Side-chain preferences of an antibody Fv directed at a molybdopterin synthase sulfur carrier subunit

A loop glutamine lay at the heart of the site on the molybdopterin synthase sulfur carrier subunit of Microbulbifer, where the first and third heavy-chain loops of an antibody Fv converged on it. The site also included a phenylalanine-rich patch and charged residues on the target's strands. All structures and changes in binding described here came from computation rather than from measurement.

Target sequence: MVKVLFFARLRQQLGMGEMILEDFSGSLSELRKTLCEQHPDWSPHLQRDDIRMALNQELAETGAQVEAGDEVAFFPPVTGG

Starting Fv: VH: QVQLQESGPGLVKPSETLSLTCTVSGFFIFITRIHWVRQAPGKGLEWLGVINGNGNNHYNTPFTSRLTISVDTSKNQFSLKLSSVTAADTAVYYCARILAFELDHWGQGTLVTVSS VL: EIVLTQSPDFQSVTPKEKVTITCRASQSIGKNLHWYQQKPDQSPKLLIKHASTLESGIPSRFSGSGSGTDFTLTINSLEAEDAATYYCQQRHGMRMTFGQGTKLEIK

Predicted complex (target, then binder):
């Protein structure tokens, strides 16, 4: 299982702060695609170019591989001091 | 490198409020969750509660009336207050980061003694 | 509340011996069971996550097994530095609980 977290305005836009995917393995880009297939109304928010991703609380690129037991976070740009 | 460090007074008088801070670095505070765990001398680990970087928290049931956990993201600090303390609250207090389901990094702990 | 019960509470052990510690959950928790080592005057350290996955940097003499309600931590060929207290931990919903601990001492 993979734990998925949503933060800041993205959490409000999706109406959800966390969820569990039971049987996912693949890249972060595949994970985002899977989430948008399950929730088509999330696409305008989750697929924005400025959405950042973290794998196990470290910034990650869309090609990073996600395995069982991992944590993935999606969040908008929040850095600024 | 992930770091957590507890700090606070070593001695608190009975009936007063115990106040601790956990200063963190090496990870994105707004996407993390911090748990507080304590350990009375010679005893096991006791979970107190959890907070995320947005300030949402949950407390262990016995502590809901006495415990406040908060965060100050501008200072990279999480705080714990426990009111109306007794000798039973004497313990080493830890803050720890949860990753998915497990606590992967722990602070060194700080001993708080409740005594007159 | 999910109660975790460890066995034994205490064990005196000889170096190079195989040591087994058990943790039993009051209800099924799948593989959501994690093991910690705590040496005297130190903070706990994650050893094993998700019942059987060894944390990075932990010696291969440590292993874990089990699912559901019955879990085992095994130390193959115990070393003197393994003298510590071992805790199991689970998270269910927003609540986290620990086993009462198993203390290992060297003879």
């Amino acid at each position: 299982m993979v734990k998925v977290l949503f933060f800041a305005r993205l959490r409000q836009q999706l109406g959800m702060g966390e969820m569990i995917l039971e049987d996912f393995s693949g890249s972060l880009s595949e994970l985002r695609k899977t989430l948008c297939e399950q929730h088509p109304d999330w696409s305008p928010h989750l697929q924005r170019d400025d959405i950042r991703m973290a794998l196990n609380q470290e910034l990650a690129e869309t090609g990073a591989q996600v395995e069982a037991g991992d944590e993935v976070a999606f969040f908008p740009p929040v850095t600024g001091g | 490198q992930v770091q957590l460090q507890e700090s606070g007074p070593g001695l608190v008088k009975p009936s007063e409020t115990l106040s601790l801070t956990c200063t963190v670095s090496g990870f994105f505070i707004f996407i993390t969750r911090i748990h507080w765990v304590r350990q009375a001398p010679g005893k096991g680990l006791e979970w107190l509660g959890v907070i995320n970087g947005n300030g949402n928290n949950h407390y262990n049931t016995p502590f809901t009336s006495r415990l406040t956990i908060s965060v100050d993201t501008s200072k990279n600090q999480f705080s714990l207050k426990l009111s109306s303390v007794t000798a039973a609250d004497t313990a080493v207090y830890y803050c720890a980061r949860i990753l998915a389901f497990e606590l992967d990094h722990w602070g060194q702990g700080t001993l708080v003694t409740v005594s007159s | 509340e999910i109660v975790l019960t460890q066995s034994p509470d205490f064990q005196s052990v000889t170096p190079k011996e195989k040591v087994t510690i058990t943790c039993r959950a009051s209800q099924s928790i799948g593989k959501n069971l994690h093991w910690y080592q705590q040496k005297p005057d130190q903070s706990p350290k994650l050893l094993i996550k998700h019942a059987s996955t060894l944390e990075s940097g932990i010696p291969s003499r440590f292993s874990g097994s089990g699912s559901g309600t019955d879990f085992t931590l095994t130390i193959n060929s115990l070393e003197a530095e393994d003298a510590a207290t071992y805790y199991c931990q689970q998270r269910h919903g927003m609540r986290m609980t620990f086993g009462q601990g198993t203390k290992l001492e060297i003879k």

Antibody residues carry the prefix H: or L: for the heavy or light chain, target residues carry none, and numbering is sequential along each chain. In the starting model, the glutamine, Q57, formed hydrogen bonds with H:T32, H:R97 and the backbone of H:I98. CDR-H1 covered the hydrophobic residues F7, L59, F75 and V78, while CDR-H3 reached K3, E71 and the amino terminus. Each variant was built on, and compared with, the best design up to that point, termed the template.

The substitution H:R33P ranked far worse than the starting template. The arginine, in CDR-H1, had formed a salt bridge with E71, and the variant could not be placed reliably on the target. Proline removes the charge and restricts the backbone, and either change could have been responsible.

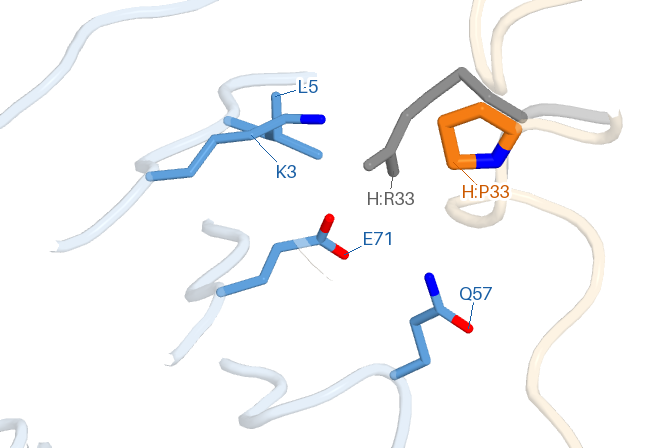
H:R33P near target K3, L5, Q57 and E71, with the old side chain in gray, the new one in orange and target residues in blue. In every panel, a dashed line is a polar contact in that particular model; the text counts only contacts that most of the models share.

With H:I31Y+H:T32R, computed binding went down sharply. H:I31 had rested against F7, Q57 and F75, and H:T32 had hydrogen-bonded to Q57. No dependable model of the new complex emerged. Enlarging adjacent CDR-H1 residues may have crowded this surface, although their effects could not be separated.

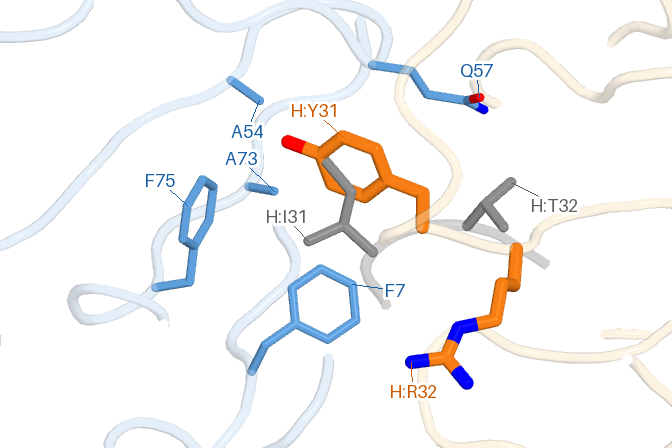
H:I31Y+H:T32R with target F7, A54, Q57 and F75.

H:A100H, in CDR-H3, was computed to be strongly unfavorable. The alanine backbone had made hydrogen bonds to K3 and E71, whereas the histidine variant had no well-defined binding mode. Such a close main-chain approach probably left little room for a ring.

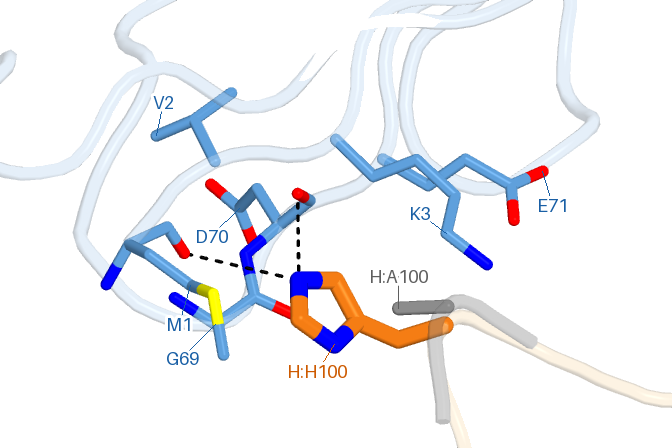
H:A100H among target M1, K3, D70 and E71.

Predicted affinity was much lower for H:F28Q+H:A100E. The pair replaced a ring that had lain against L59 with a polar amide, and put a carboxylate on the residue whose backbone had bonded to K3 and E71. Lost packing, crowding and repulsion from E71 were all plausible, but the modelled complex was too uncertain to distinguish them.

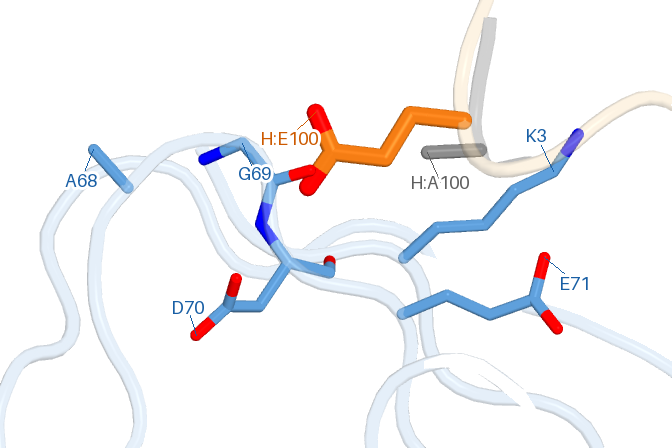
H:A100E, with the variant superimposed on the earlier design's pose, beside target K3, D70 and E71.

The variant H:A100N ranked far worse, and its position on the target was again unresolved. Asparagine is uncharged and smaller than histidine, which suggested that even modest bulk was hard to accommodate where the backbone met K3 and E71. The starting design remained the template.

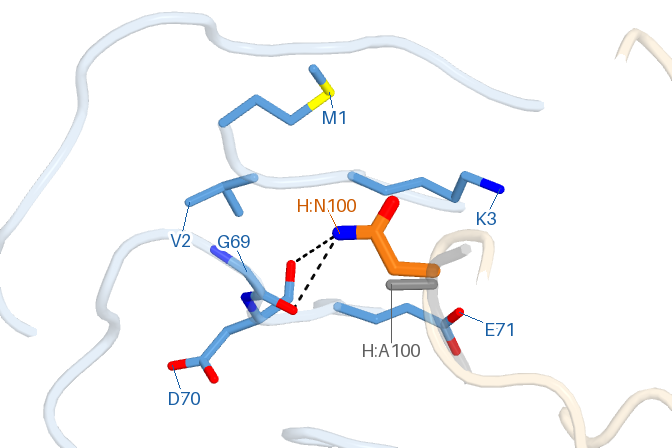
H:A100N with target K3, G69, D70 and E71.

Computed binding went up with H:N54D, in CDR-H2. The asparagine had only grazed F7, whereas the aspartate formed a salt bridge with R11 on a target helix. Elsewhere, H:R33 gained contact with L5. Because aspartate and asparagine are almost identical in shape, the benefit most likely came from setting a negative charge opposite the arginine. This variant became the template.

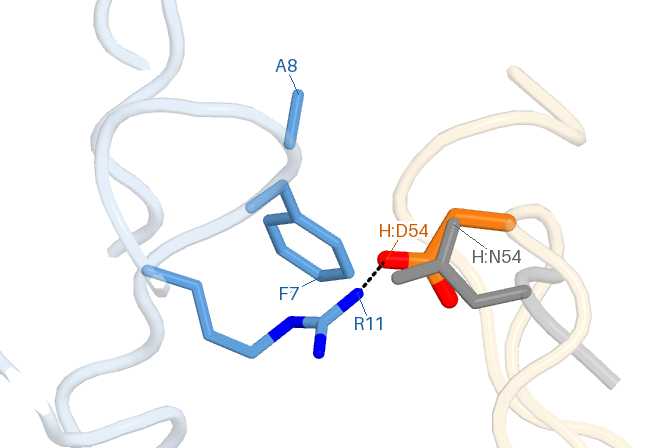
H:N54D beside target F7, A8 and R11.

L:R91E, in CDR-L3, gave higher predicted affinity and was carried forward. The arginine had paired with E18 but sat close to the positive K3. Glutamate reversed the arrangement, bridging to K3 while lying near the negative E18. The net gain suggested that complementing K3 mattered more, perhaps because the positive H:R33 now also lay near that lysine. In addition, H:D54 settled against F7 and L:M94 against E18, while H:L99 lost contact with E71.

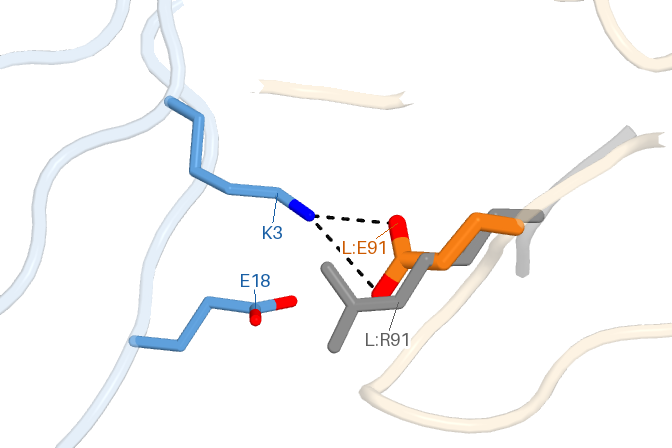
L:R91E with target K3 and E18.

The pair H:T32S+H:N56F was computed to be favorable, and both substitutions entered the template. Serine gave up the threonine's hydrogen bond to Q57 and only brushed F7 and Q57, while L:M94 drew away from E18. In CDR-H2, phenylalanine lay against R11, as asparagine had. An aromatic ring offers an arginine a broader surface, which may have outweighed the lost hydrogen bond, but neither substitution was examined alone.

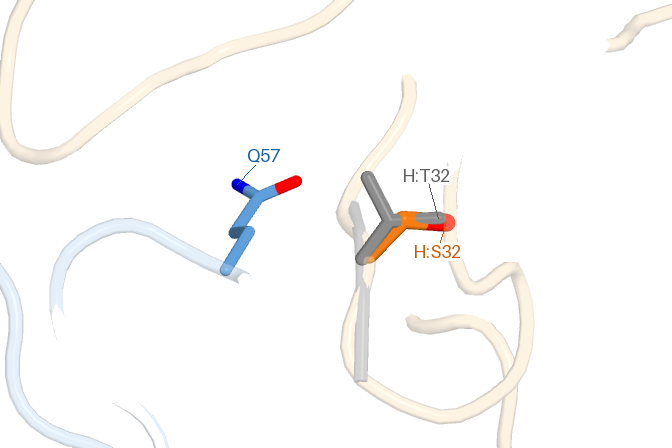
H:T32S next to target Q57.

H:I31F ranked worse than this template. The ring kept the isoleucine's contacts with Q57 and F75 and extended to A54, E58 and L59, but left F7. Although H:F30 moved onto F7, H:N52 lost its contact there and H:F28 separated from F75. The larger side chain thus appeared to widen its own footprint at the expense of its neighbors' packing.

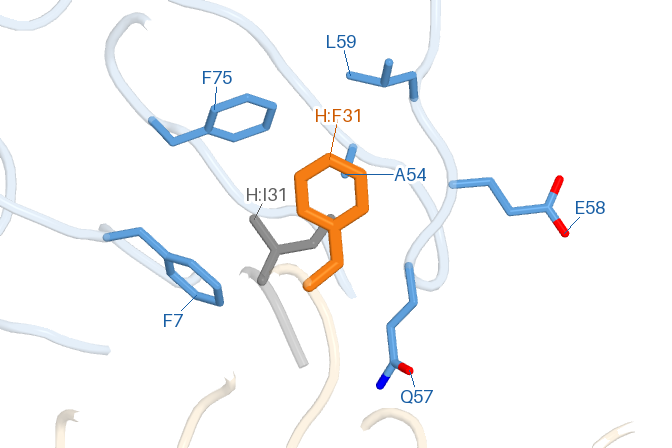
H:I31F among target F7, A54, Q57, L59 and F75.

For H:F30W+H:L99Y, computed binding went down. Tryptophan rested on V78 just as phenylalanine had, without finding a new partner. In CDR-H3, tyrosine kept the leucine's contact with N56 but not that with Q57. This loss was a possible cause, and a new hydrogen bond from H:S32 to Q57 evidently did not make up the deficit.

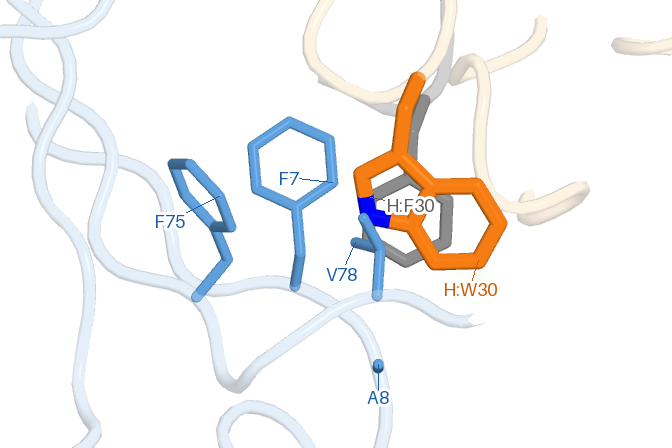
H:F30W with target F7, A8, F75 and V78.

Combining H:I31P+H:D54M made predicted affinity much lower. Proline touched A54 and Q57 but no longer reached F7 or F75, and H:F28 also came off F75. Methionine stayed against F7 and A8, yet could supply neither the aspartate's salt bridge to R11 nor its hydrogen bond to the A8 backbone. The hydrophobic and polar losses probably both contributed.

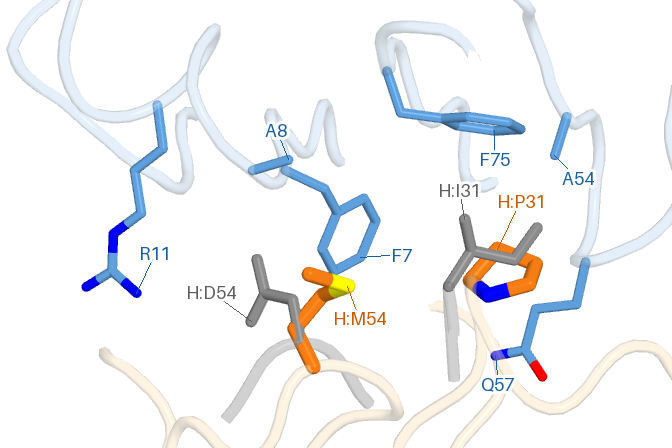
H:I31P+H:D54M with target F7, A8, R11, Q57 and F75.

H:F30M+H:L99I ranked about level with the template, which was retained. Isoleucine preserved the leucine's packing against N56 and Q57. Methionine gave up the contact with V78 and made only a glancing approach to F7. Unless the effects cancelled, the ring at H:30 was dispensable and H:99 accepted either branched aliphatic residue.

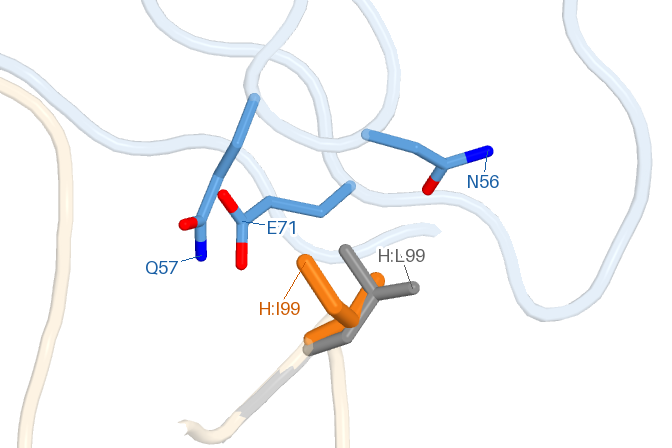
H:L99I beside target N56, Q57 and E71.

The CDR-H3 pair H:R97D+H:F101K was computed to be highly unfavorable. H:F101 had covered M1, K3 and I20, whereas lysine turned to G69 and formed a salt bridge with D70. Aspartate hydrogen-bonded to Q57, which the arginine had scarcely reached in the template. The changes spread further: H:R33 exchanged E71 for E18, H:I98 lost its backbone bond to Q57, H:L99 left N56, and H:I31 picked up A73. The new polar pairs seemed poor compensation for vacating a largely nonpolar patch and disturbing the central contacts.

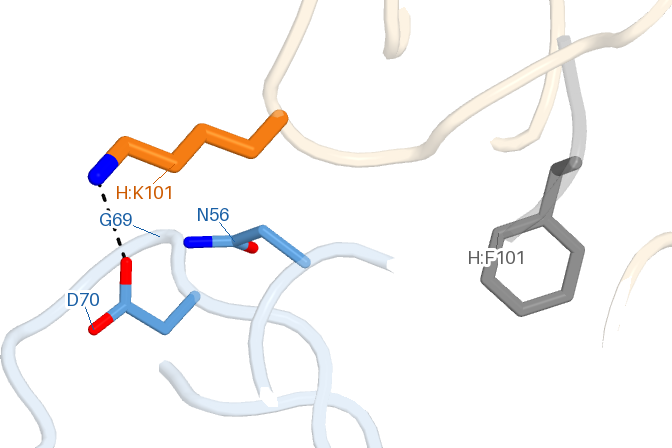
H:F101K, with the old binder overlaid on the new pose, near target N56, G69 and D70.

Predicted affinity was essentially unchanged by L:M94Y, and the substitution was not adopted. Tyrosine lay against E18, which the CDR-L3 methionine had only skimmed. Additional contact with this charged side chain apparently had little value.

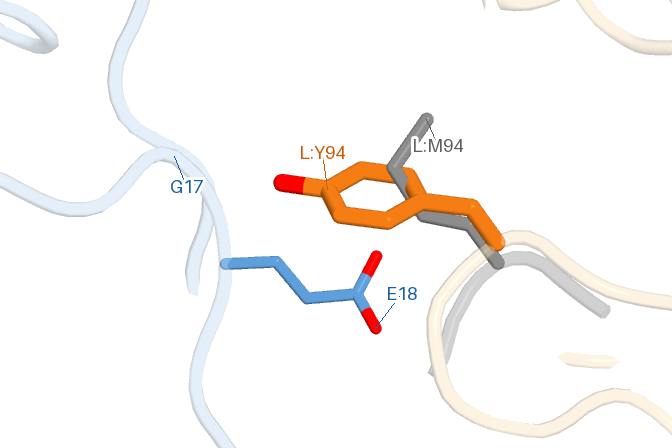
L:M94Y with target G17 and E18.

On its own, H:L99Y ranked worse. As when it accompanied H:F30W, tyrosine kept N56 but lost Q57, so this substitution could have accounted for that earlier decline. Together with the isoleucine variant, the result suggested that an aliphatic side chain fitted this target loop better than a long, flat ring.

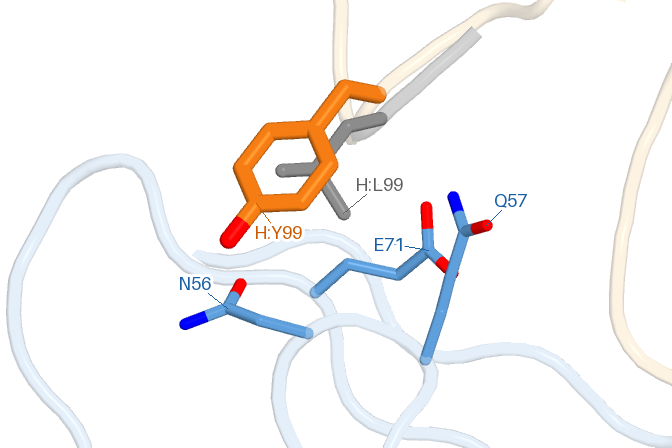
H:L99Y beside target N56, Q57 and E71.

Computed binding went down steeply with H:F56E+H:A100D. Glutamate stayed against R11 and added a salt bridge to it, aspartate kept the backbone hydrogen bonds to K3 and E71, and H:I31 gained A73. The contacts therefore did not explain the result. Given the other variants at H:100, a larger, acidic residue near D70 and E71 was the likelier cause, although removal of the H:F56 ring could also have been costly.

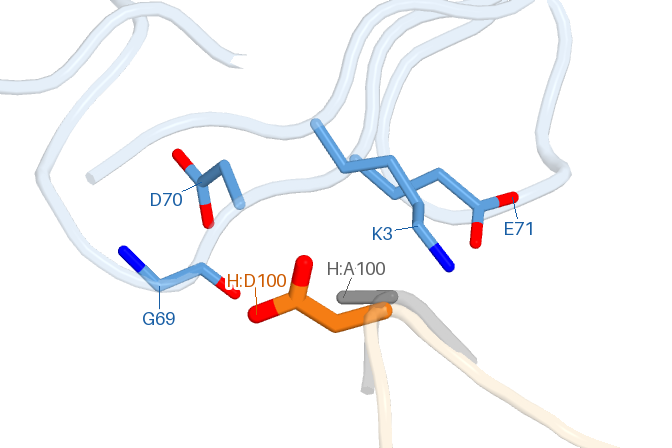
H:A100D among target K3, G69, D70 and E71.

The variant H:I31W+H:I98A had lower predicted affinity. Tryptophan retained F7, Q57 and F75, added A54 and L59, and hydrogen-bonded to the Q57 backbone. Alanine preserved the main-chain bond from H:98 to Q57, and L:M94 regained E18. However, H:F28 lost F75, as it had with phenylalanine or proline at H:31. That recurring loss offered one explanation, though shortening H:I98 might also have weakened support for CDR-H3.

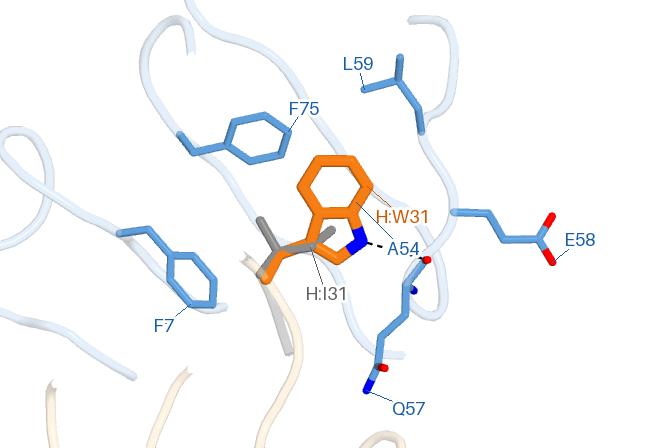
H:I31W with target F7, A54, Q57, L59 and F75.

H:R97H left computed binding about the same and did not replace the template. Histidine turned the arginine's marginal contact with Q57 into a hydrogen bond, and H:S32 also bonded to Q57. Such bonds may have done little more than replace those that the same groups would make with water.

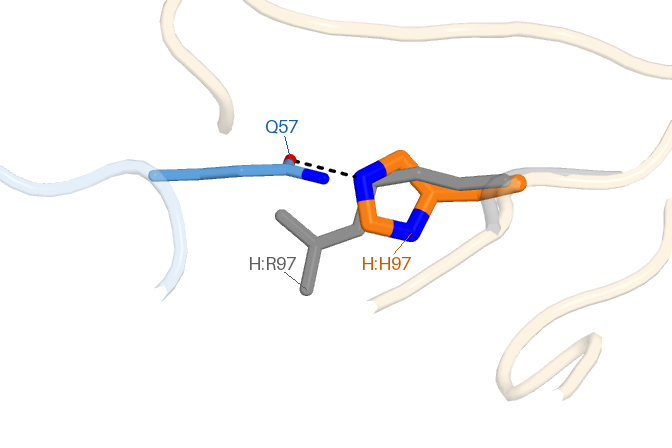
H:R97H next to target Q57.

The best design overall carried H:T32S+H:N54D+H:N56F+L:R91E. It ranked far better than the starting Fv, and its interface was predicted with confidence.

Final Fv: VH: QVQLQESGPGLVKPSETLSLTCTVSGFFIFISRIHWVRQAPGKGLEWLGVINGDGFNHYNTPFTSRLTISVDTSKNQFSLKLSSVTAADTAVYYCARILAFELDHWGQGTLVTVSS VL: EIVLTQSPDFQSVTPKEKVTITCRASQSIGKNLHWYQQKPDQSPKLLIKHASTLESGIPSRFSGSGSGTDFTLTINSLEAEDAATYYCQQEHGMRMTFGQGTKLEIK

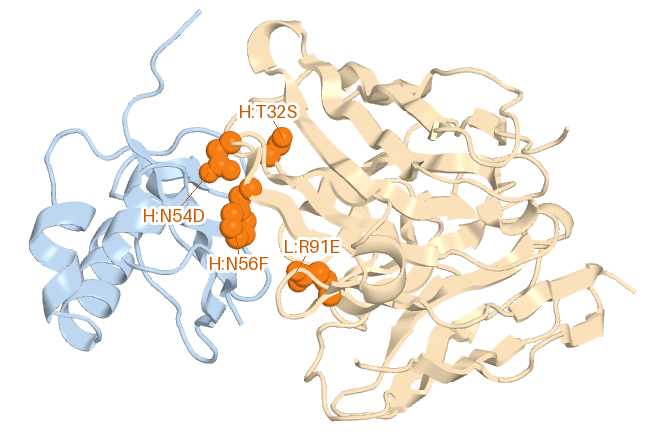
The whole final complex, with the target in pale blue, the binder in pale orange and side chains that differ from the start as orange spheres.

Taken together, the predictions favored acidic side chains opposite the target's basic residues: aspartate at H:54 for R11 and glutamate at L:91 for K3. These were the only gains traced to single substitutions, while phenylalanine at H:56, against R11, was favored in combination with serine at H:32. The preferred interface also kept H:R33 paired with E71, the backbone of H:98 bonded to Q57, and a small alanine at H:100, where the main chain met K3 and E71. Its nonpolar contacts came from isoleucine at H:31 on F7 and F75, H:F28 on F75, leucine or isoleucine at H:99 on N56 and Q57, and H:F101 across M1, K3 and I20. Positions H:30, H:97 and L:94 appeared more permissive.

The predictions disfavored proline at H:33, tyrosine at H:99, and every variant that enlarged H:A100 or placed an aromatic residue or proline at H:31. Paired substitutions that removed the charge at H:54 or the ring at H:101 also ranked far worse. Extra contacts and hydrogen bonds were by themselves a poor guide, and computed binding was best served by matching the target's charges while preserving the close fit around Q57, F75 and E71.